The starting design was a 63-residue, three-helix minibinder, modelled with its first two helices against the strands and loops of a hydrolyase (tartrate beta subunit/fumarate domain protein, Fe-S type).

Target sequence: MIELKTPITFDQIKDLKIGDVVYITGEIITARDQAHLRIRKFLEEGKELPYNFNGSCVFHAGPVIEKKEGQNVLRVVGPTTSIRMEPYADMVGKLGVKAIIGKGGMDQETQKACKKYGYIYLQAAPGCAVKLASGIEKVNGVHWEELSMPEAMWVFKANKFGPLVVGMDAEGNSVYKNLRSSAEKLLNEEKEK

Starting binder: MSEEEKERIVDELARFLERMLRRAKARGTHRPLIAFIRADLRYLAGSEEIYRKLRRRLRRRLR

On helix 1, L13, F16 and M20 covered the target's I18, V175 and L179, while R23 and R27 formed salt bridges with its D20. On helix 2, P32 rested on the target's V21 and P163, and F36 lay against its Q123, V165, V175 and Y176. All structures were computed, and each mutation's effect was judged from a predicted interface, with nothing measured. Every trial mutated the current lead, initially this design, and was compared with it.

Trial 1, F16L with R23M, was expected to reduce affinity. No reliable pose emerged. Shrinking the ring that covered the target's I18 and L179, or removing a charge paired with its D20, could have been responsible.

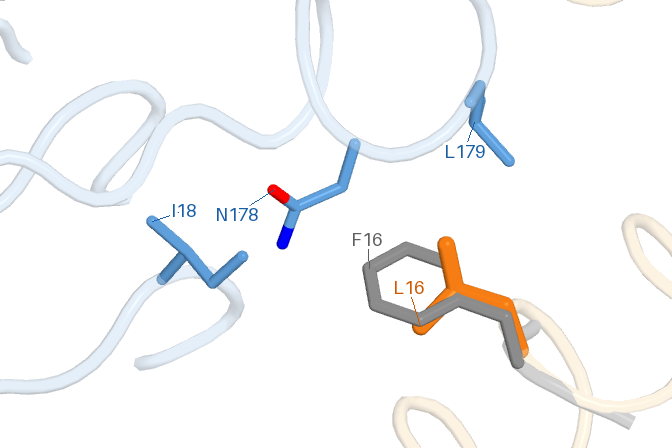
F16L near target I18, N178 and L179, with the old side chain gray, the new one orange and target residues blue. Only one of the repeated predictions is pictured each time, with dashes for its possible hydrogen bonds; the text goes by what most predictions agree on, which may be fewer bonds.

In trial 2, R23Q and F36Y made binding less likely, by the model. Again the binder could not be placed with confidence. Tyrosine's hydroxyl may have suited the largely nonpolar patch around the target's V165 and V175 poorly, though R23 changed too.

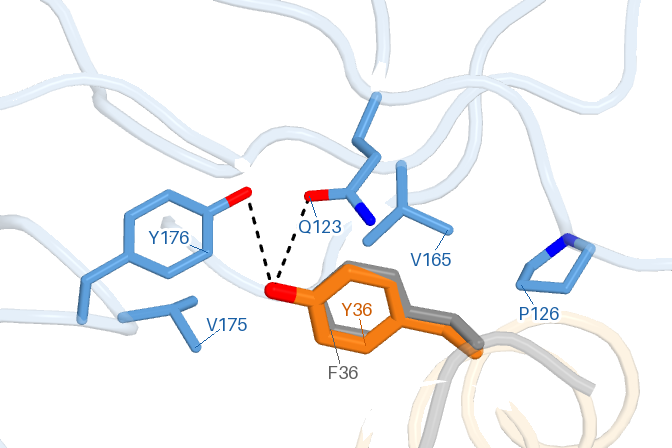
F36Y with target Q123, P126, V165, V175 and Y176.

D40N, in trial 3, was expected to enhance affinity and became the current lead. The helix 2 aspartate had hydrogen-bonded to the target's Q123, whereas asparagine only grazed Q123 and Y176. These contacts did not explain the gain, but a neutral amide may be cheaper to shield from water than a carboxylate.

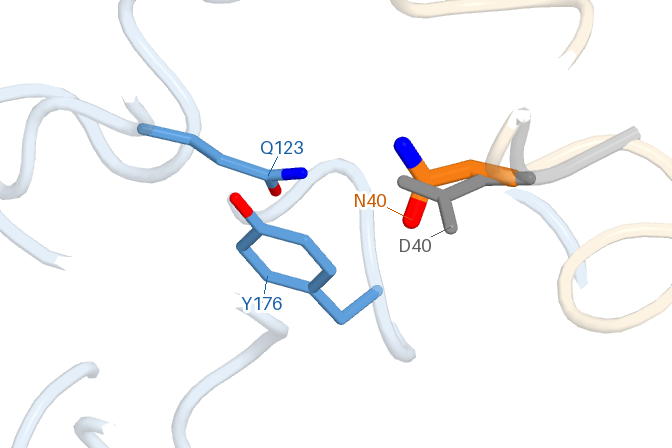
D40N beside target Q123 and Y176.

Trial 4 combined E5T and R23D, leaving predicted affinity about the same, so neither was kept. Early in helix 1, threonine replaced a salt bridge to the target's K191 with a hydrogen bond to its E190. D23 lost the link to target D20, a loss that new contacts near the binder's N-terminus may have offset.

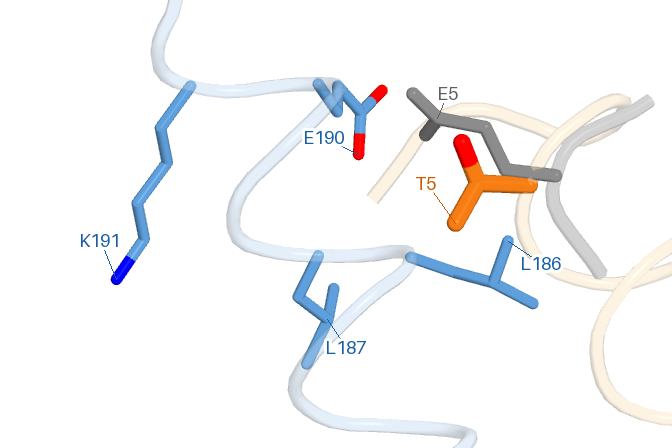
E5T with target L186, L187, E190 and K191.

With F36A and L44E, trial 5 was less likely to bind, by the model. Alanine no longer reached the target's V175, and E44 exchanged packing on V175 and L179 for a salt bridge with target R180. The pose shifted, and the new charge pair apparently could not repay the lost nonpolar contact.

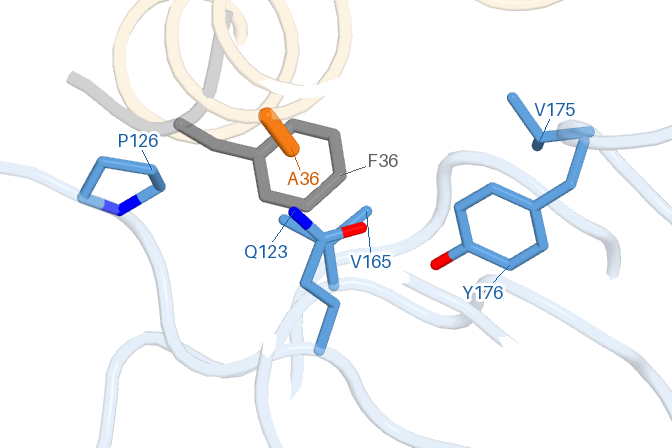
F36A with target Q123, P126, V165, V175 and Y176.

R23K and I50L made little predicted difference in trial 6 and were set aside. Although the pose moved, lysine preserved the positive charge and the bridge to target D20. Position 50, on helix 3, went from brushing the target's R180 to having no consistent contact.

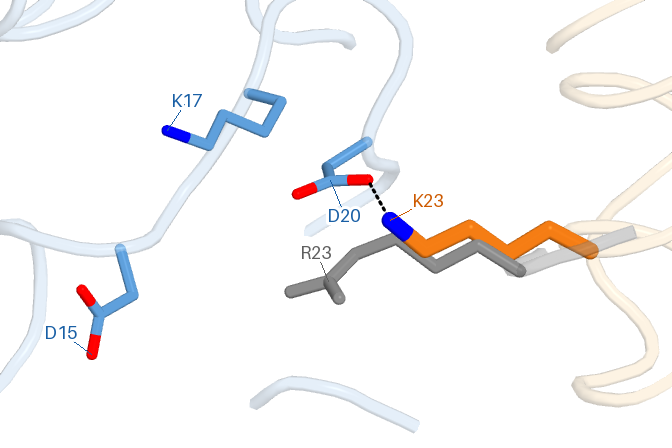
R23K near target D15, K17 and D20.

Trial 7, L13E with L44I, was expected to enhance affinity greatly and became the current lead. Position 13 gave up packing on the target's L179 and A183 for a salt bridge with its K177, and I44 retained contact with target V175. In the shifted pose, the binder's Y43 packed on L179 and formed a backbone-to-backbone hydrogen bond with K177. This new hold on the loop plausibly helped, but neither mutation could be credited alone.

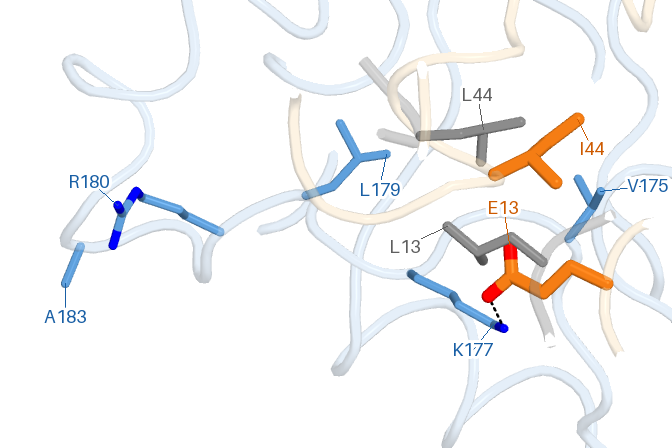
L44I and L13E with target V175, K177, L179, R180 and A183.

For E13L and R23F in trial 8, the model made binding less likely. Both nonpolar replacements fell out of steady contact, removing salt bridges to the target's K177 and D20. The binder shifted and also lost Y43's backbone bond.

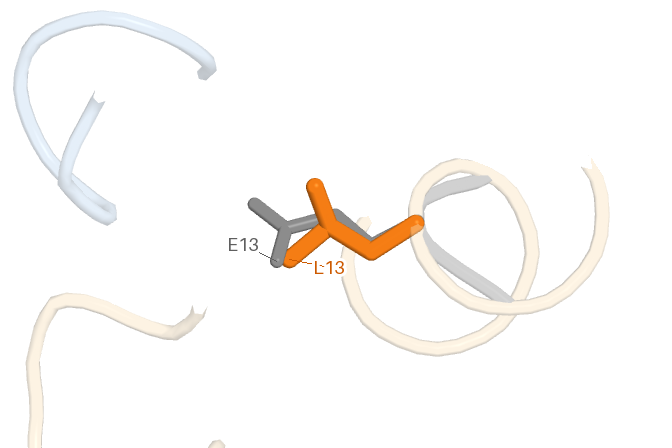
E13L, with the old binder laid onto the new pose and no target residue close enough to draw.

Trial 9 made the single mutation F36M, which was expected to reduce affinity sharply. Methionine still touched the target's Q123, V165 and V175 but missed Y176, and the pose moved, breaking both links to target K177. A flexible hydrophobic chain seemed a poor substitute for the flat, rigid ring.

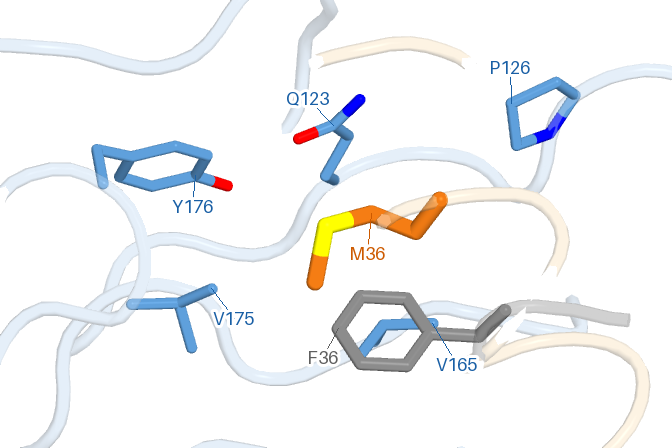
F36M with target Q123, P126, V165, V175 and Y176.

L33M and F36Q left trial 10 far less likely to bind, by the model. No dependable pose was found. A polar amide replaced the central ring, probably a poor match for the target's valines, while a longer chain replaced the leucine resting on its G19.

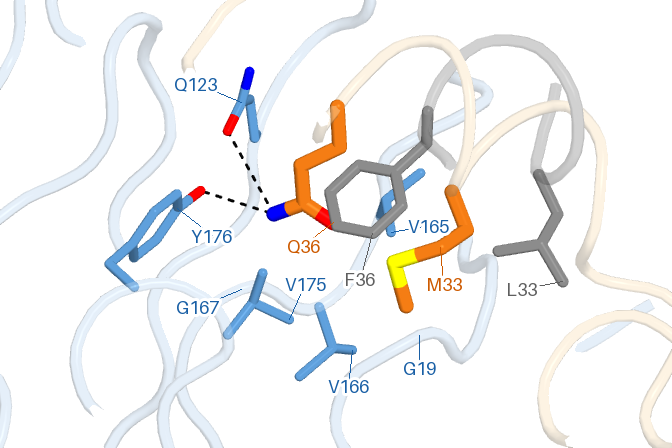
F36Q and L33M with target G19, Q123, V165, V166, G167, V175 and Y176.

In trial 11, R23Y and P32Y left expected affinity essentially unchanged and were not carried forward. Y32 kept proline's contacts with the target's V21 and P163 and also reached its C128. That extra packing may have balanced the loss of both arginine salt bridges to target D20.

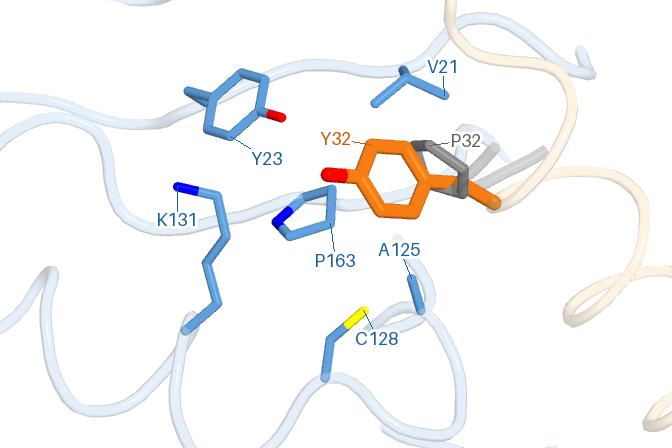
P32Y with the target's V21, Y23, A125, C128, K131 and P163.

E4A, in trial 12, had no appreciable predicted effect and was dropped. Neither side chain made lasting contact with the target from this spot at the start of helix 1.

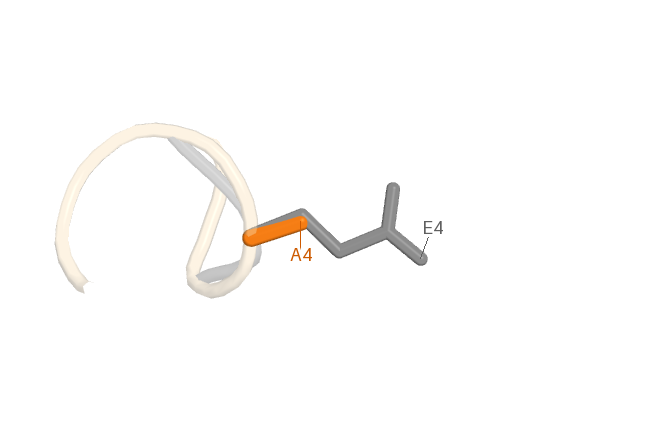
E4A, with the old binder laid onto the new pose and no target residue near enough to show.

A large drop in affinity was expected from P32E and I44L in trial 13. Both positions kept their partners, but the pose shifted and Y43 lost its backbone bond to target K177. A charge against the target's nonpolar V21 and P163 may have been costly, as may undoing the earlier isoleucine substitution.

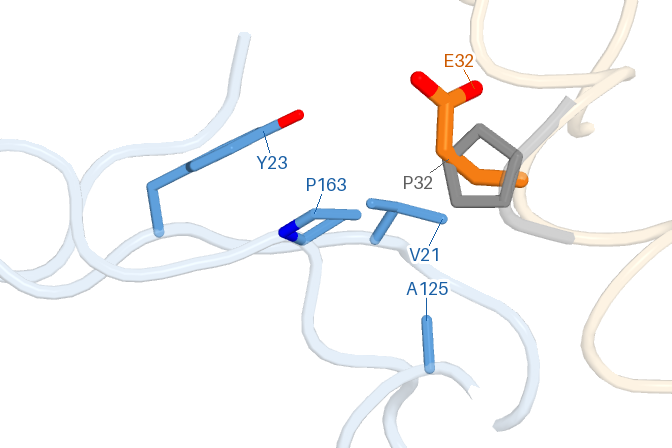
P32E with the target's V21, Y23, A125 and P163.

Trial 14, R23A with L33H, was much less likely to bind, by the model. The placement was too uncertain to assign contacts. Since other variants had tolerated losing R23, the polar histidine ring facing target G19 was the likelier cause, though it was not tested alone.

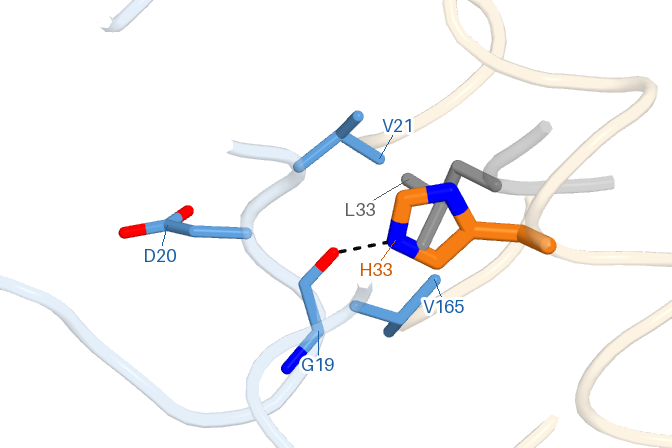
L33H near target G19, D20, V21 and V165.

Y43Q and G46E, in trial 15, were expected to reduce affinity substantially. Q43 hydrogen-bonded to the backbone of target G104 but lost tyrosine's packing and the backbone bond to K177. In the loop after helix 2, G46 had made a backbone hydrogen bond to target N178, which E46 lacked. Glycine may have allowed a close approach that a side chain prevented.

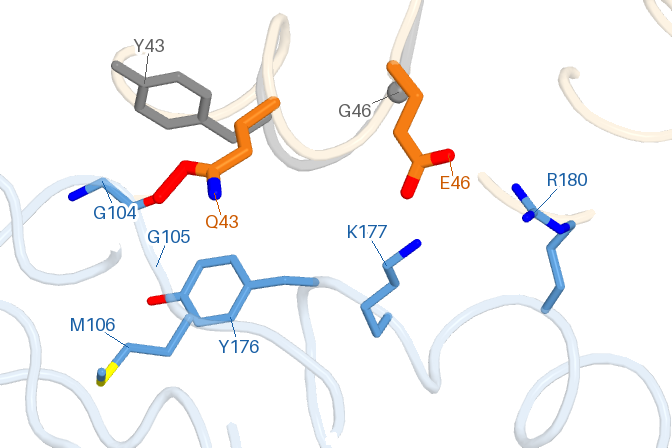
Y43Q and G46E, with the old binder laid onto the new pose, near target G104, G105, M106, Y176, K177 and R180.

By the model, L33Y and R42T made trial 16 far less likely to bind. Y33 still lay on the target's G19, and position 42 had no steady contact before or after, yet Y43's backbone bond disappeared. The bulkier ring may have propped helix 2 away, but the contacts left the cause unclear.

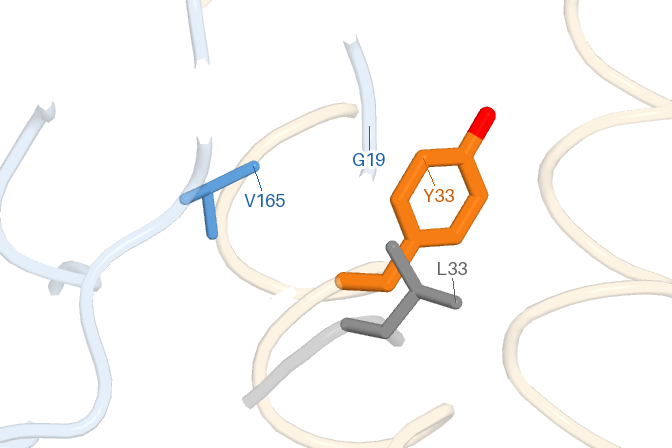
L33Y beside target G19 and V165.

Trial 17 paired F16E with Y43E, was expected to enhance affinity and became the current lead. Position 16 traded packing on the target's I18 for a salt bridge with its K177. E43 gave up tyrosine's packing but kept the backbone bond to K177 and added a hydrogen bond to the backbone of target G105. Well-placed polar partners apparently outweighed two aromatic contacts, though the mutations' separate shares were unknown.

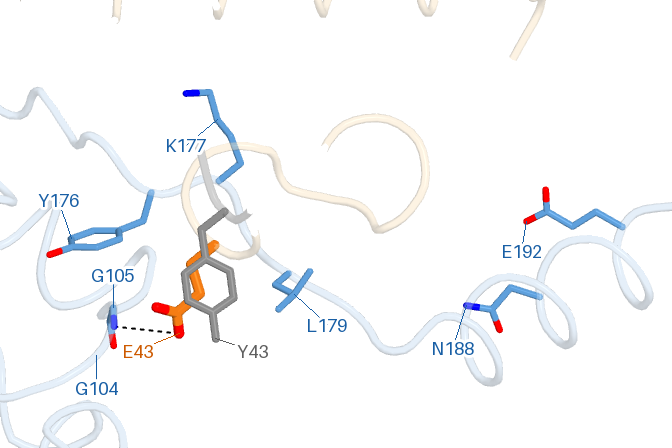
Y43E with target G104, G105, Y176, K177, L179, N188 and E192.

This design, carrying L13E, F16E, D40N, Y43E and L44I, was the best overall. Its interface was confidently predicted, and it was far more likely to bind than the start, by the model.

Final binder: MSEEEKERIVDEEARELERMLRRAKARGTHRPLIAFIRANLREIAGSEEIYRKLRRRLRRRLR

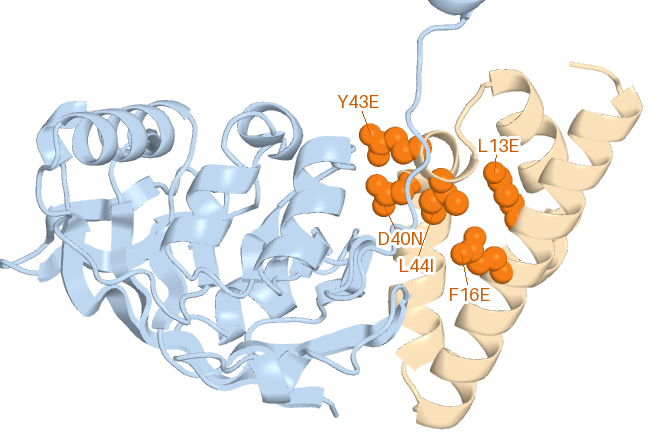
The final complex, with the target pale blue, the binder pale orange and side chains that differ from the start as orange spheres.

The predictions favored a nonpolar core with specific polar links around it. The core was F36 on the target's Q123, V165, V175 and Y176, supported by L33 on target G19, I44 on V175 and M20 on I18 and V175. Neutral asparagine was preferred to aspartate at binder position 40, facing target Q123. The target's K177 was best met by an acidic side chain from helix 1, finally E16, and by the backbone of position 43, where glutamate also reached target G105. R23 and R27 supplied positive charge for target D20, although position 23 tolerated several replacements.

The clearest thing to avoid was replacing F36. On evidence from paired mutations, the predictions also disfavored replacing L33 or G46, or putting an acid at position 32. Every variant seen to lose the backbone bond to the target's K177 was predicted to bind more weakly.